User: How can a helical binder cover a site that mixes exposed aromatic and aliphatic side chains with so many carboxylates? The target is a DUF6984 domain-containing protein from Moraxella.

Target sequence: MMHNNPDPIPRRLKQGEIRLIKYLLKHNNMPCKLRKPLEDMYVIDLSDDGMGSLQFCRDSANIRKFGCNILEAIAYDTDGRLINIALYVDRDGYLYELDSFTQDFEALASPLGTILQVDNIASPPVALD

Starting binder: DEFEELKREGKEVIRALEEAVDRAVEENPENAEEIREEGEKRIIEIVRAFRERYRDLRERLRQ

Folding the sequences together gives this model.
Amino acid sequence: MMHNNPDPIPRRLKQGEIRLIKYLLKHNNMPCKLRKPLEDMYVIDLSDDGMGSLQFCRDSANIRKFGCNILEAIAYDTDGRLINIALYVDRDGYLYELDSFTQDFEALASPLGTILQVDNIASPPVALD
Amino acid sequence: DEFEELKREGKEVIRALEEAVDRAVEENPENAEEIREEGEKRIIEIVRAFRERYRDLRERLRQ
């Protein structure tokens, strides 16, 4: 099986994704900068076999560098599975990546944000070990 | 590839935990709710750990 997938095409956030990210950012105390409204942002679906992880596209020619994890949360899929969520920013503090991991590492049954409930929103631990 | 190996490992660990939880509930049905709640917390911890390993791998390959 070939390791490389075709280059992913940037797309706008789906409405469920926008709702989820807005909710998370509203309930998070750690700083996150936005260059534009979420509705105008572009993302790339990461190669995770449909678990929902997203990379936020850069606005400039400069290569973005990973900064840190700013929050974690638990979301829910329509089949009852838990979804482990994390948001990351780049070194300049702008949205970098949303990680979405289903509890069994299988694809989402429904788009992120279909179920509005989100629990356990928290800043990540200081020590990552 | 490395991502597929990591995912396979994660699935095996989760399956084993879910089976252990089911067995514990069968052996102690009067404590089923508490057993399942503890299992859920463990699942969250395990998936979080694998998410971090995925994150690290992804950044390493981007360099």

Reply: It has to cover greasy patches while giving nearby acids partners or access to water. The binder's second helix lies across the target's strands, and its first helix meets the neighboring loops. Every structure and binding effect here is computed, not measured.

User: Is the V47I variant predicted to bind the target worse?

Reply: Yes, worse. Val47, in the second helix, nestles among the target's Asn84, Phe101, Gln103 and Phe105. Isoleucine loses Phe105, and the backbone hydrogen bond from binder Ile44 to Asn84 disappears. The extra carbon may fit awkwardly in this setting. The starting design remains the running best.

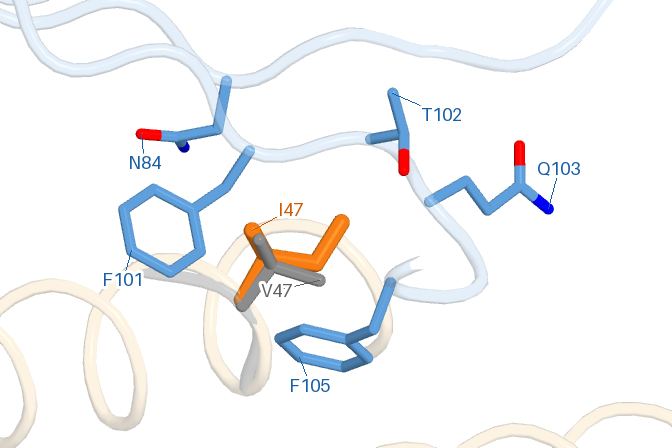
V47I near target Asn84, Phe101, Gln103 and Phe105, with the old side chain gray, the new one orange and target residues blue. Here and below, any dashes link polar atoms that lie close in one sampled model; only those that persist from model to model count as bonds in the text.

User: Should D1N be considered a downgrade from the running best?

Reply: No, it is predicted to be a lateral move. Neither residue at the binder's tip makes lasting contact with the target. Binder Arg62 gains a hydrogen bond to target Gln55, without apparent benefit, and the mutation is not kept.

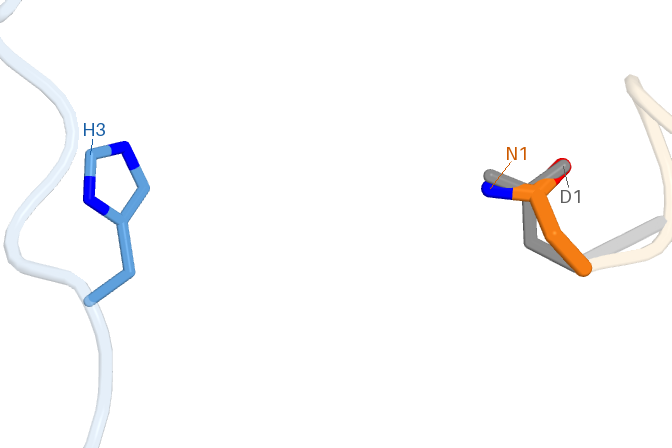
D1N with target His3.

User: Consider R55N. Does it raise, lower or preserve predicted binding?

Reply: It preserves it. Arg55, in the second helix, rests on the target's Phe66 and Tyr88 and pairs with Glu97. Asparagine retains only Tyr88. The salt bridge may be dispensable because binder Arg58 and Arg62 also reach Glu97. The running best is unchanged.

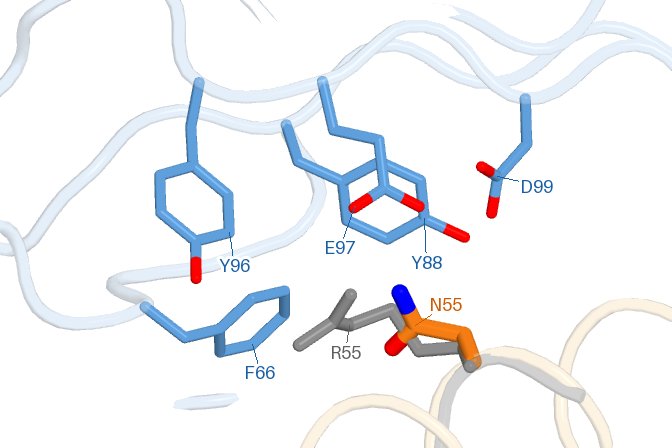
R55N near target Phe66, Tyr88 and Glu97.

User: Is R51V expected to bind worse?

Reply: Yes, far worse, so Arg51 stays. From the middle of the second helix, it lies against the target's Glu72, Ala86, Asp99 and Phe101, forming a salt bridge to Glu72 and a hydrogen bond to Asn84. Short, nonpolar valine keeps only Asp99 and Phe101, and binder Ile44 loses its backbone bond. Arginine's reach and polar head probably both matter.

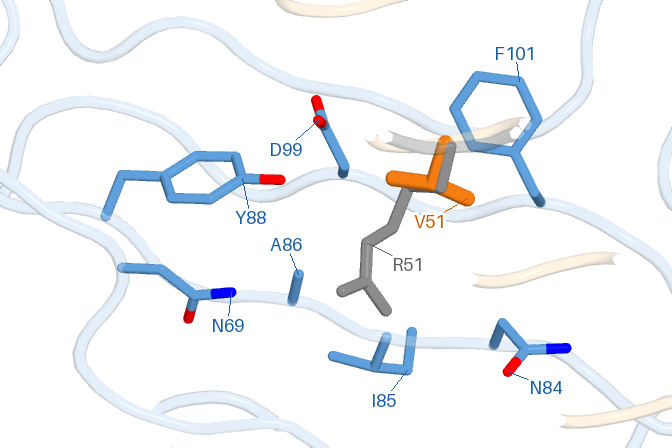
R51V near target Asn84, Ala86, Asp99 and Phe101.

User: Would D1S be a downgrade?

Reply: No, it is modelled as about equal and is not kept. Serine, like aspartate, has no stable partner here. Elsewhere, binder Glu18 loses its hydrogen bond to target Gln103, while binder Glu4 no longer sits close to the like-charged target Asp49.

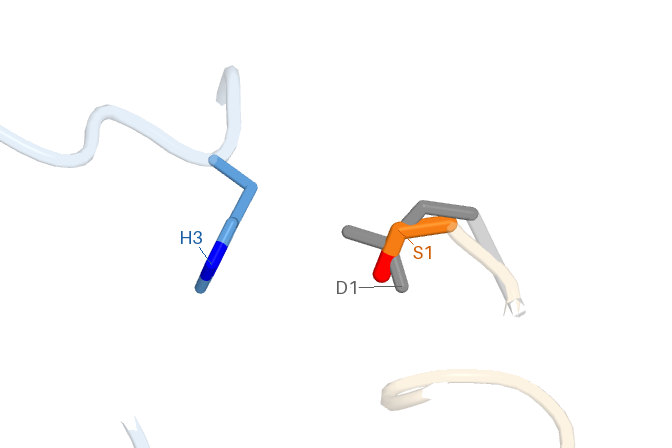
D1S with target His3.

User: What does G10I do to predicted binding?

Reply: It preserves it. Gly10, in the first helix, only grazes the target's Phe105, whereas isoleucine meets both Phe101 and Phe105. Binder Leu6 gains Phe105 and Lys7 pairs with target Glu106, but binder Lys11 and Ile14 leave Phe105. This looks like a trade of contacts, and Gly10 stays.

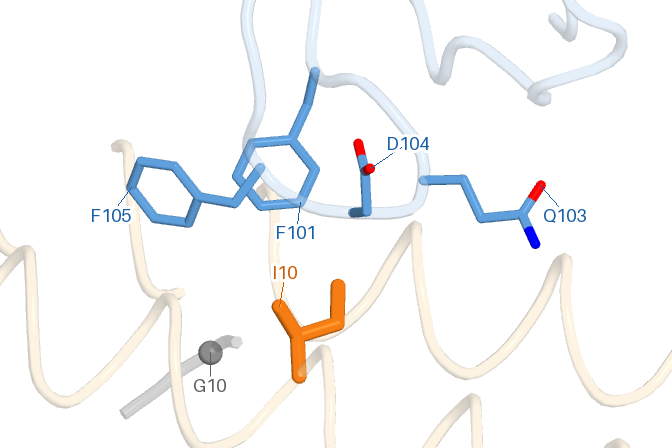
G10I near target Phe101 and Phe105.

User: Does E59V bind worse in the predictions?

Reply: Yes, worse, and it is dropped. Late in the second helix, Glu59 lies against the target's Phe66 and Tyr96 and hydrogen-bonds to the tyrosine. Valine holds neither ring. It is probably too short, and that seems to outweigh removing a negative charge near target Glu97.

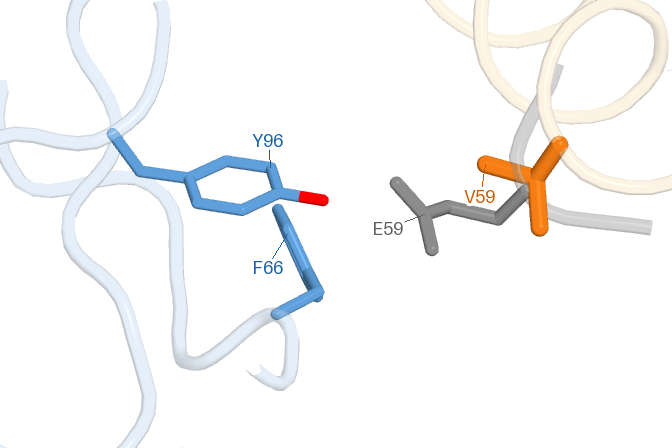
E59V with target Phe66 and Tyr96.

User: Is the combination K7V, I14W, R48W and R58L a downgrade?

Reply: Yes, a large predicted downgrade, and none is kept. Binder Lys7 loses its salt bridge to target Asp49, Arg48 its bridge to Glu72, and Arg58 its bridges to Glu97 and Asp99. Trp14 meets the target's Gln103 and Asp104 instead of Phe105. Stripping positive charge from beside so many acids is a plausible cause, but no single mutation can be blamed.

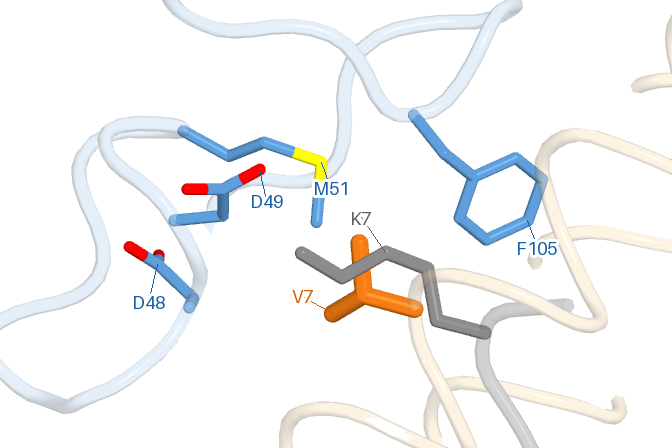
K7V near target Asp48, Asp49, Met51 and Phe105.

User: Does R48A raise, lower or preserve binding?

Reply: It is predicted to preserve it. Alanine gives up this second-helix arginine's packing and salt bridge with target Glu72 and merely brushes Asn84. Binder Arg51 also pairs with Glu72, and binder Glu52 gains a hydrogen bond to target Tyr88, either of which may cushion the loss. The running best stands.

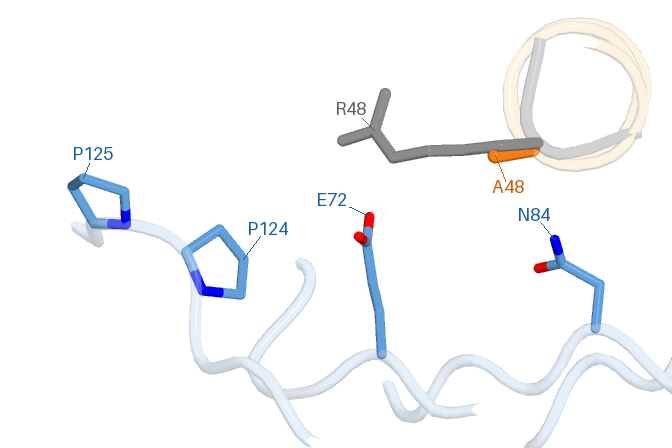
R48A near target Glu72 and Asn84.

User: Will a design with E52L, R55L, E59M and R62Y bind worse?

Reply: No, about equally by prediction, so it is not adopted. Leu55 still covers the target's Phe66 and Tyr88, and Met59 reaches Phe66, while Leu52 and Tyr62 find no steady partner. Salt bridges to target Glu97 and hydrogen bonds to Tyr96 go, but so do repulsions from Glu72 and Glu97. These effects may cancel.

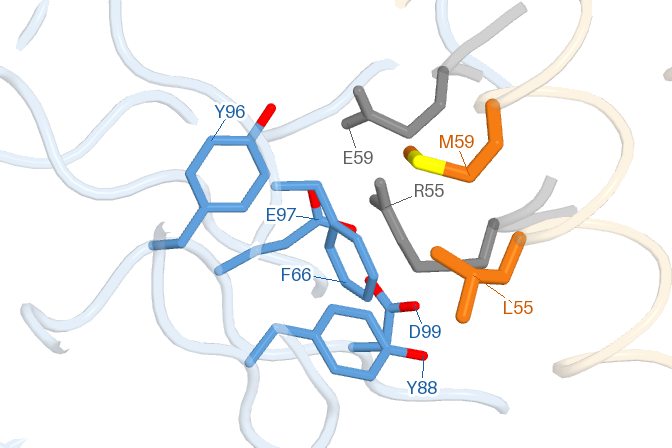
R55L and E59M near target Phe66, Tyr88, Tyr96 and Glu97.

User: Should R51K count as a downgrade?

Reply: Yes, a large one in the predictions, and it is dropped. Lysine keeps the salt bridge to target Glu72 and the packing on Ala86, Asp99 and Phe101. However, it stops packing against Glu72 and hydrogen-bonds to Tyr88 instead of Asn84, and binder Ile44 loses its backbone bond. Taken with valine, this suggests that charge alone is insufficient: the site favors arginine's broad, flat guanidinium group, which donates hydrogen bonds in several directions.

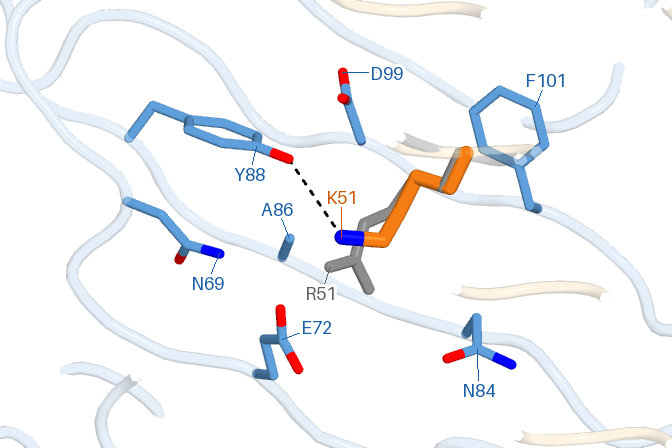
R51K near target Glu72, Asn84, Ala86, Tyr88, Asp99 and Phe101.

User: Consider F50H. Which way does predicted binding go?

Reply: It holds level. Histidine lies against the target's Phe105 as phenylalanine does, and binder Ile43 gains contact with target Gln103. This second-helix position apparently tolerates a smaller, more polar ring. The running best is unchanged.

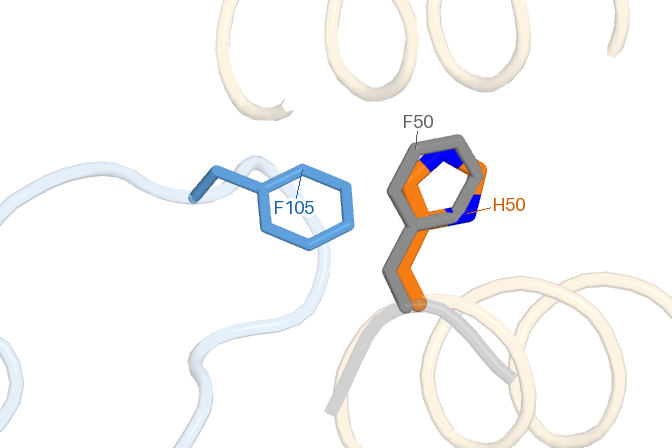
F50H with target Phe105.

User: Is E18F expected to bind worse?

Reply: No, about equally, and it is not kept. Glu18, in the first helix, hydrogen-bonds to target Gln103, which phenylalanine only skims. The bond probably adds little, as is common where water can substitute.

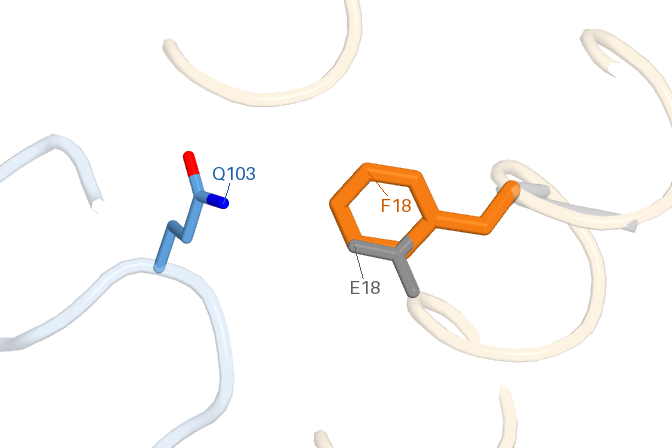
E18F with target Gln103.

User: Are K11L, E18M, R48M and Y54F together a downgrade?

Reply: Yes, a large predicted downgrade, and all are discarded. Leu11 trades packing on target Phe105 and a salt bridge to Glu106 for contact with Asp104. The methionines give up the polar links to target Gln103 and Glu72, while Phe54 keeps Phe101 and adds Phe105. Other single mutations at binder positions 18 and 48 are tolerated, so suspicion falls on K11L, Y54F or the accumulated losses.

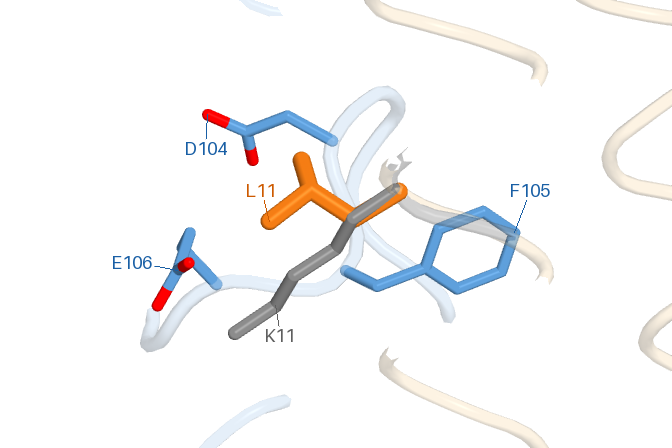
K11L near target Asp104, Phe105 and Glu106.

User: Do D1N, E4Q, I43M and F50I together raise, lower or preserve binding?

Reply: They raise predicted binding, and this design becomes the running best. In the first helix, Gln4 replaces a repulsion from target Asp49 with a hydrogen bond. In the second, Met43 lies against the target's Leu82 and Gln103, where isoleucine only grazes Gln103. Ile50 keeps target Phe105, and Asn1 has no steady contact. Binder Ile14 and Glu18 lose their contacts. E4Q and I43M offer the clearest chemical gains, but neither is tested alone.

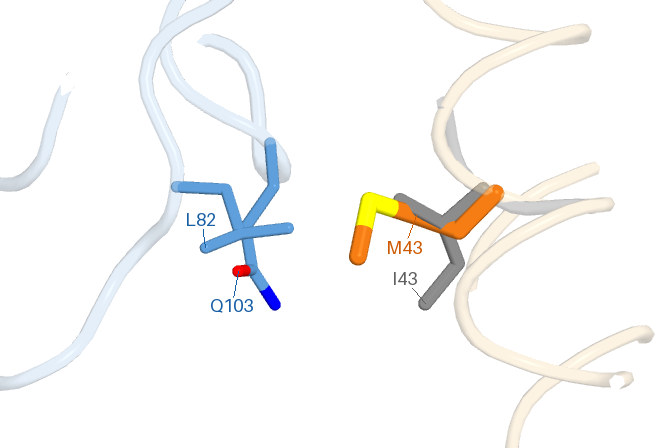
I43M with target Leu82 and Gln103.

User: On this new background, is V47I predicted to bind worse?

Reply: No, about equally. Isoleucine now keeps all of valine's partners, including target Phe105, although binder Met43 and Ile44 slip off target Leu82. Its cost seems to depend on its neighbors. With nothing gained, Val47 stays.

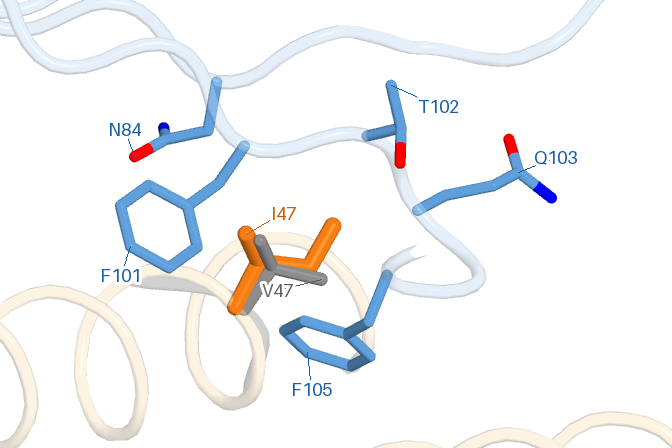
V47I near target Asn84, Phe101, Gln103 and Phe105.

User: Would Y54V be a downgrade from the running best?

Reply: No, a predicted upgrade, and it is carried forward. Both residues pack against the target's Phe101 from the second helix, and binder Phe3 now reaches target Asp48. A smaller side chain may let the helices settle more comfortably, though the contacts do not fully explain the gain.

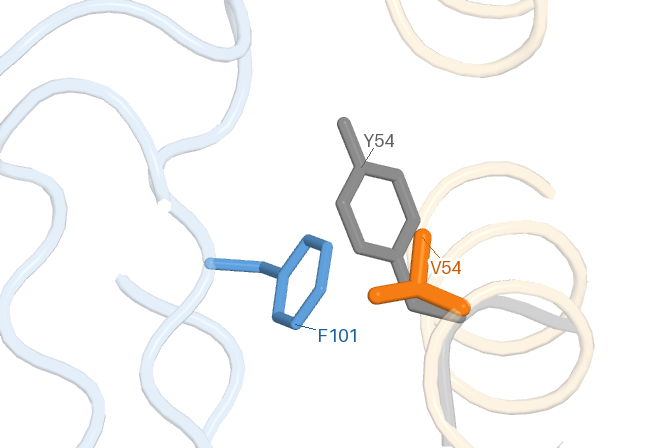
Y54V with target Phe101.

User: With Val54 in place, what does V47I do to predicted binding?

Reply: It preserves it, and the running best stands. Isoleucine keeps the same partners, but binder Met43 leaves target Leu82, Ile44 loses its backbone bond to Asn84, and Arg51 stops packing against Glu72. Losing that backbone bond is evidently not always costly.

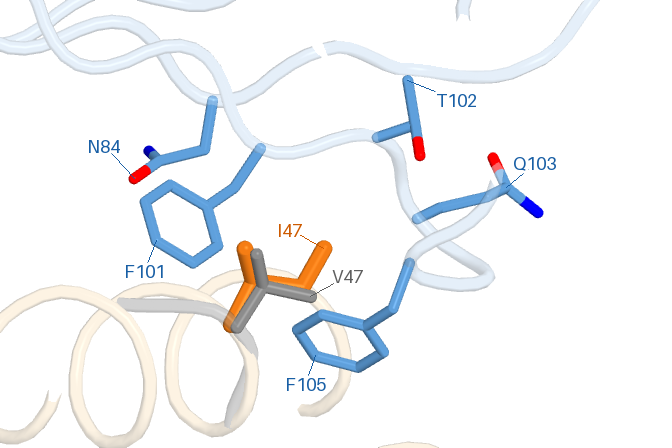
V47I on the Val54 background, near target Asn84, Phe101, Gln103 and Phe105.

User: Is a design with M43N, V54A, R55K and E59L expected to bind worse?

Reply: No, about equally, so it is not adopted. Asn43 exchanges packing for a hydrogen bond to the backbone of target Gln103, and Ala54 still touches Phe101. Lys55 keeps the target's Phe66 and Tyr88 without bridging to Glu97. Leu59 reaches both Phe66 and Tyr96, which fits the idea that length matters more than charge there.

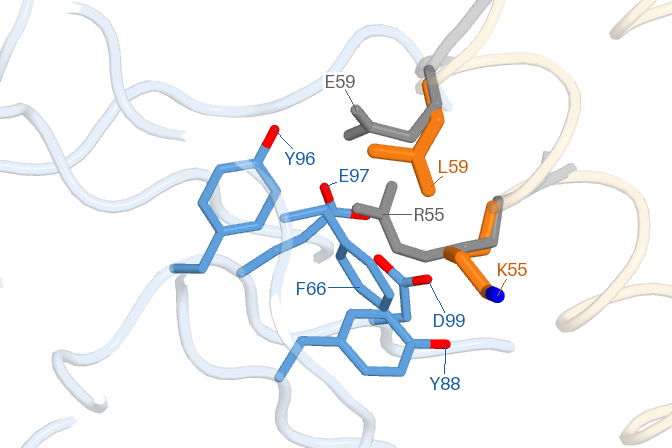
R55K and E59L near target Phe66, Tyr88, Tyr96 and Glu97.

User: Which design is best overall, and what does this target want?

Reply: The best predicted binder carries D1N, E4Q, I43M, F50I and Y54V, and its interface is modelled with confidence.

Its sequence: NEFQELKREGKEVIRALEEAVDRAVEENPENAEEIREEGEKRMIEIVRAIRERVRDLRERLRQ

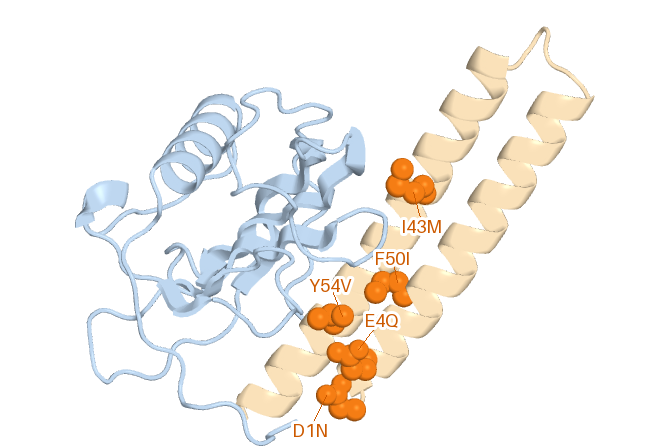
The whole final complex, with the target pale blue, the binder pale orange and side chains that differ from the start as orange spheres.

Above all, the predictions favor arginine at binder position 51, reaching the target's Glu72 and Asn84. Around it they favor modest nonpolar side chains: Val47 and Ile50 against target Phe105, Val54 against Phe101, and Met43 and Ile44 against Leu82. Binder position 59 seems to need enough length to reach target Phe66.

Near the target's acids, they favor neutral Gln4 and retaining Lys7, Lys11 and Arg58, although that evidence comes only from combined mutations. Binder positions 1, 18, 48 and 55 are more forgiving. The predictions argue against replacing Arg51, even with lysine, putting valine at 59, enlarging Val47, which never helps, or swapping several of the binder's positive charges for greasy side chains at once.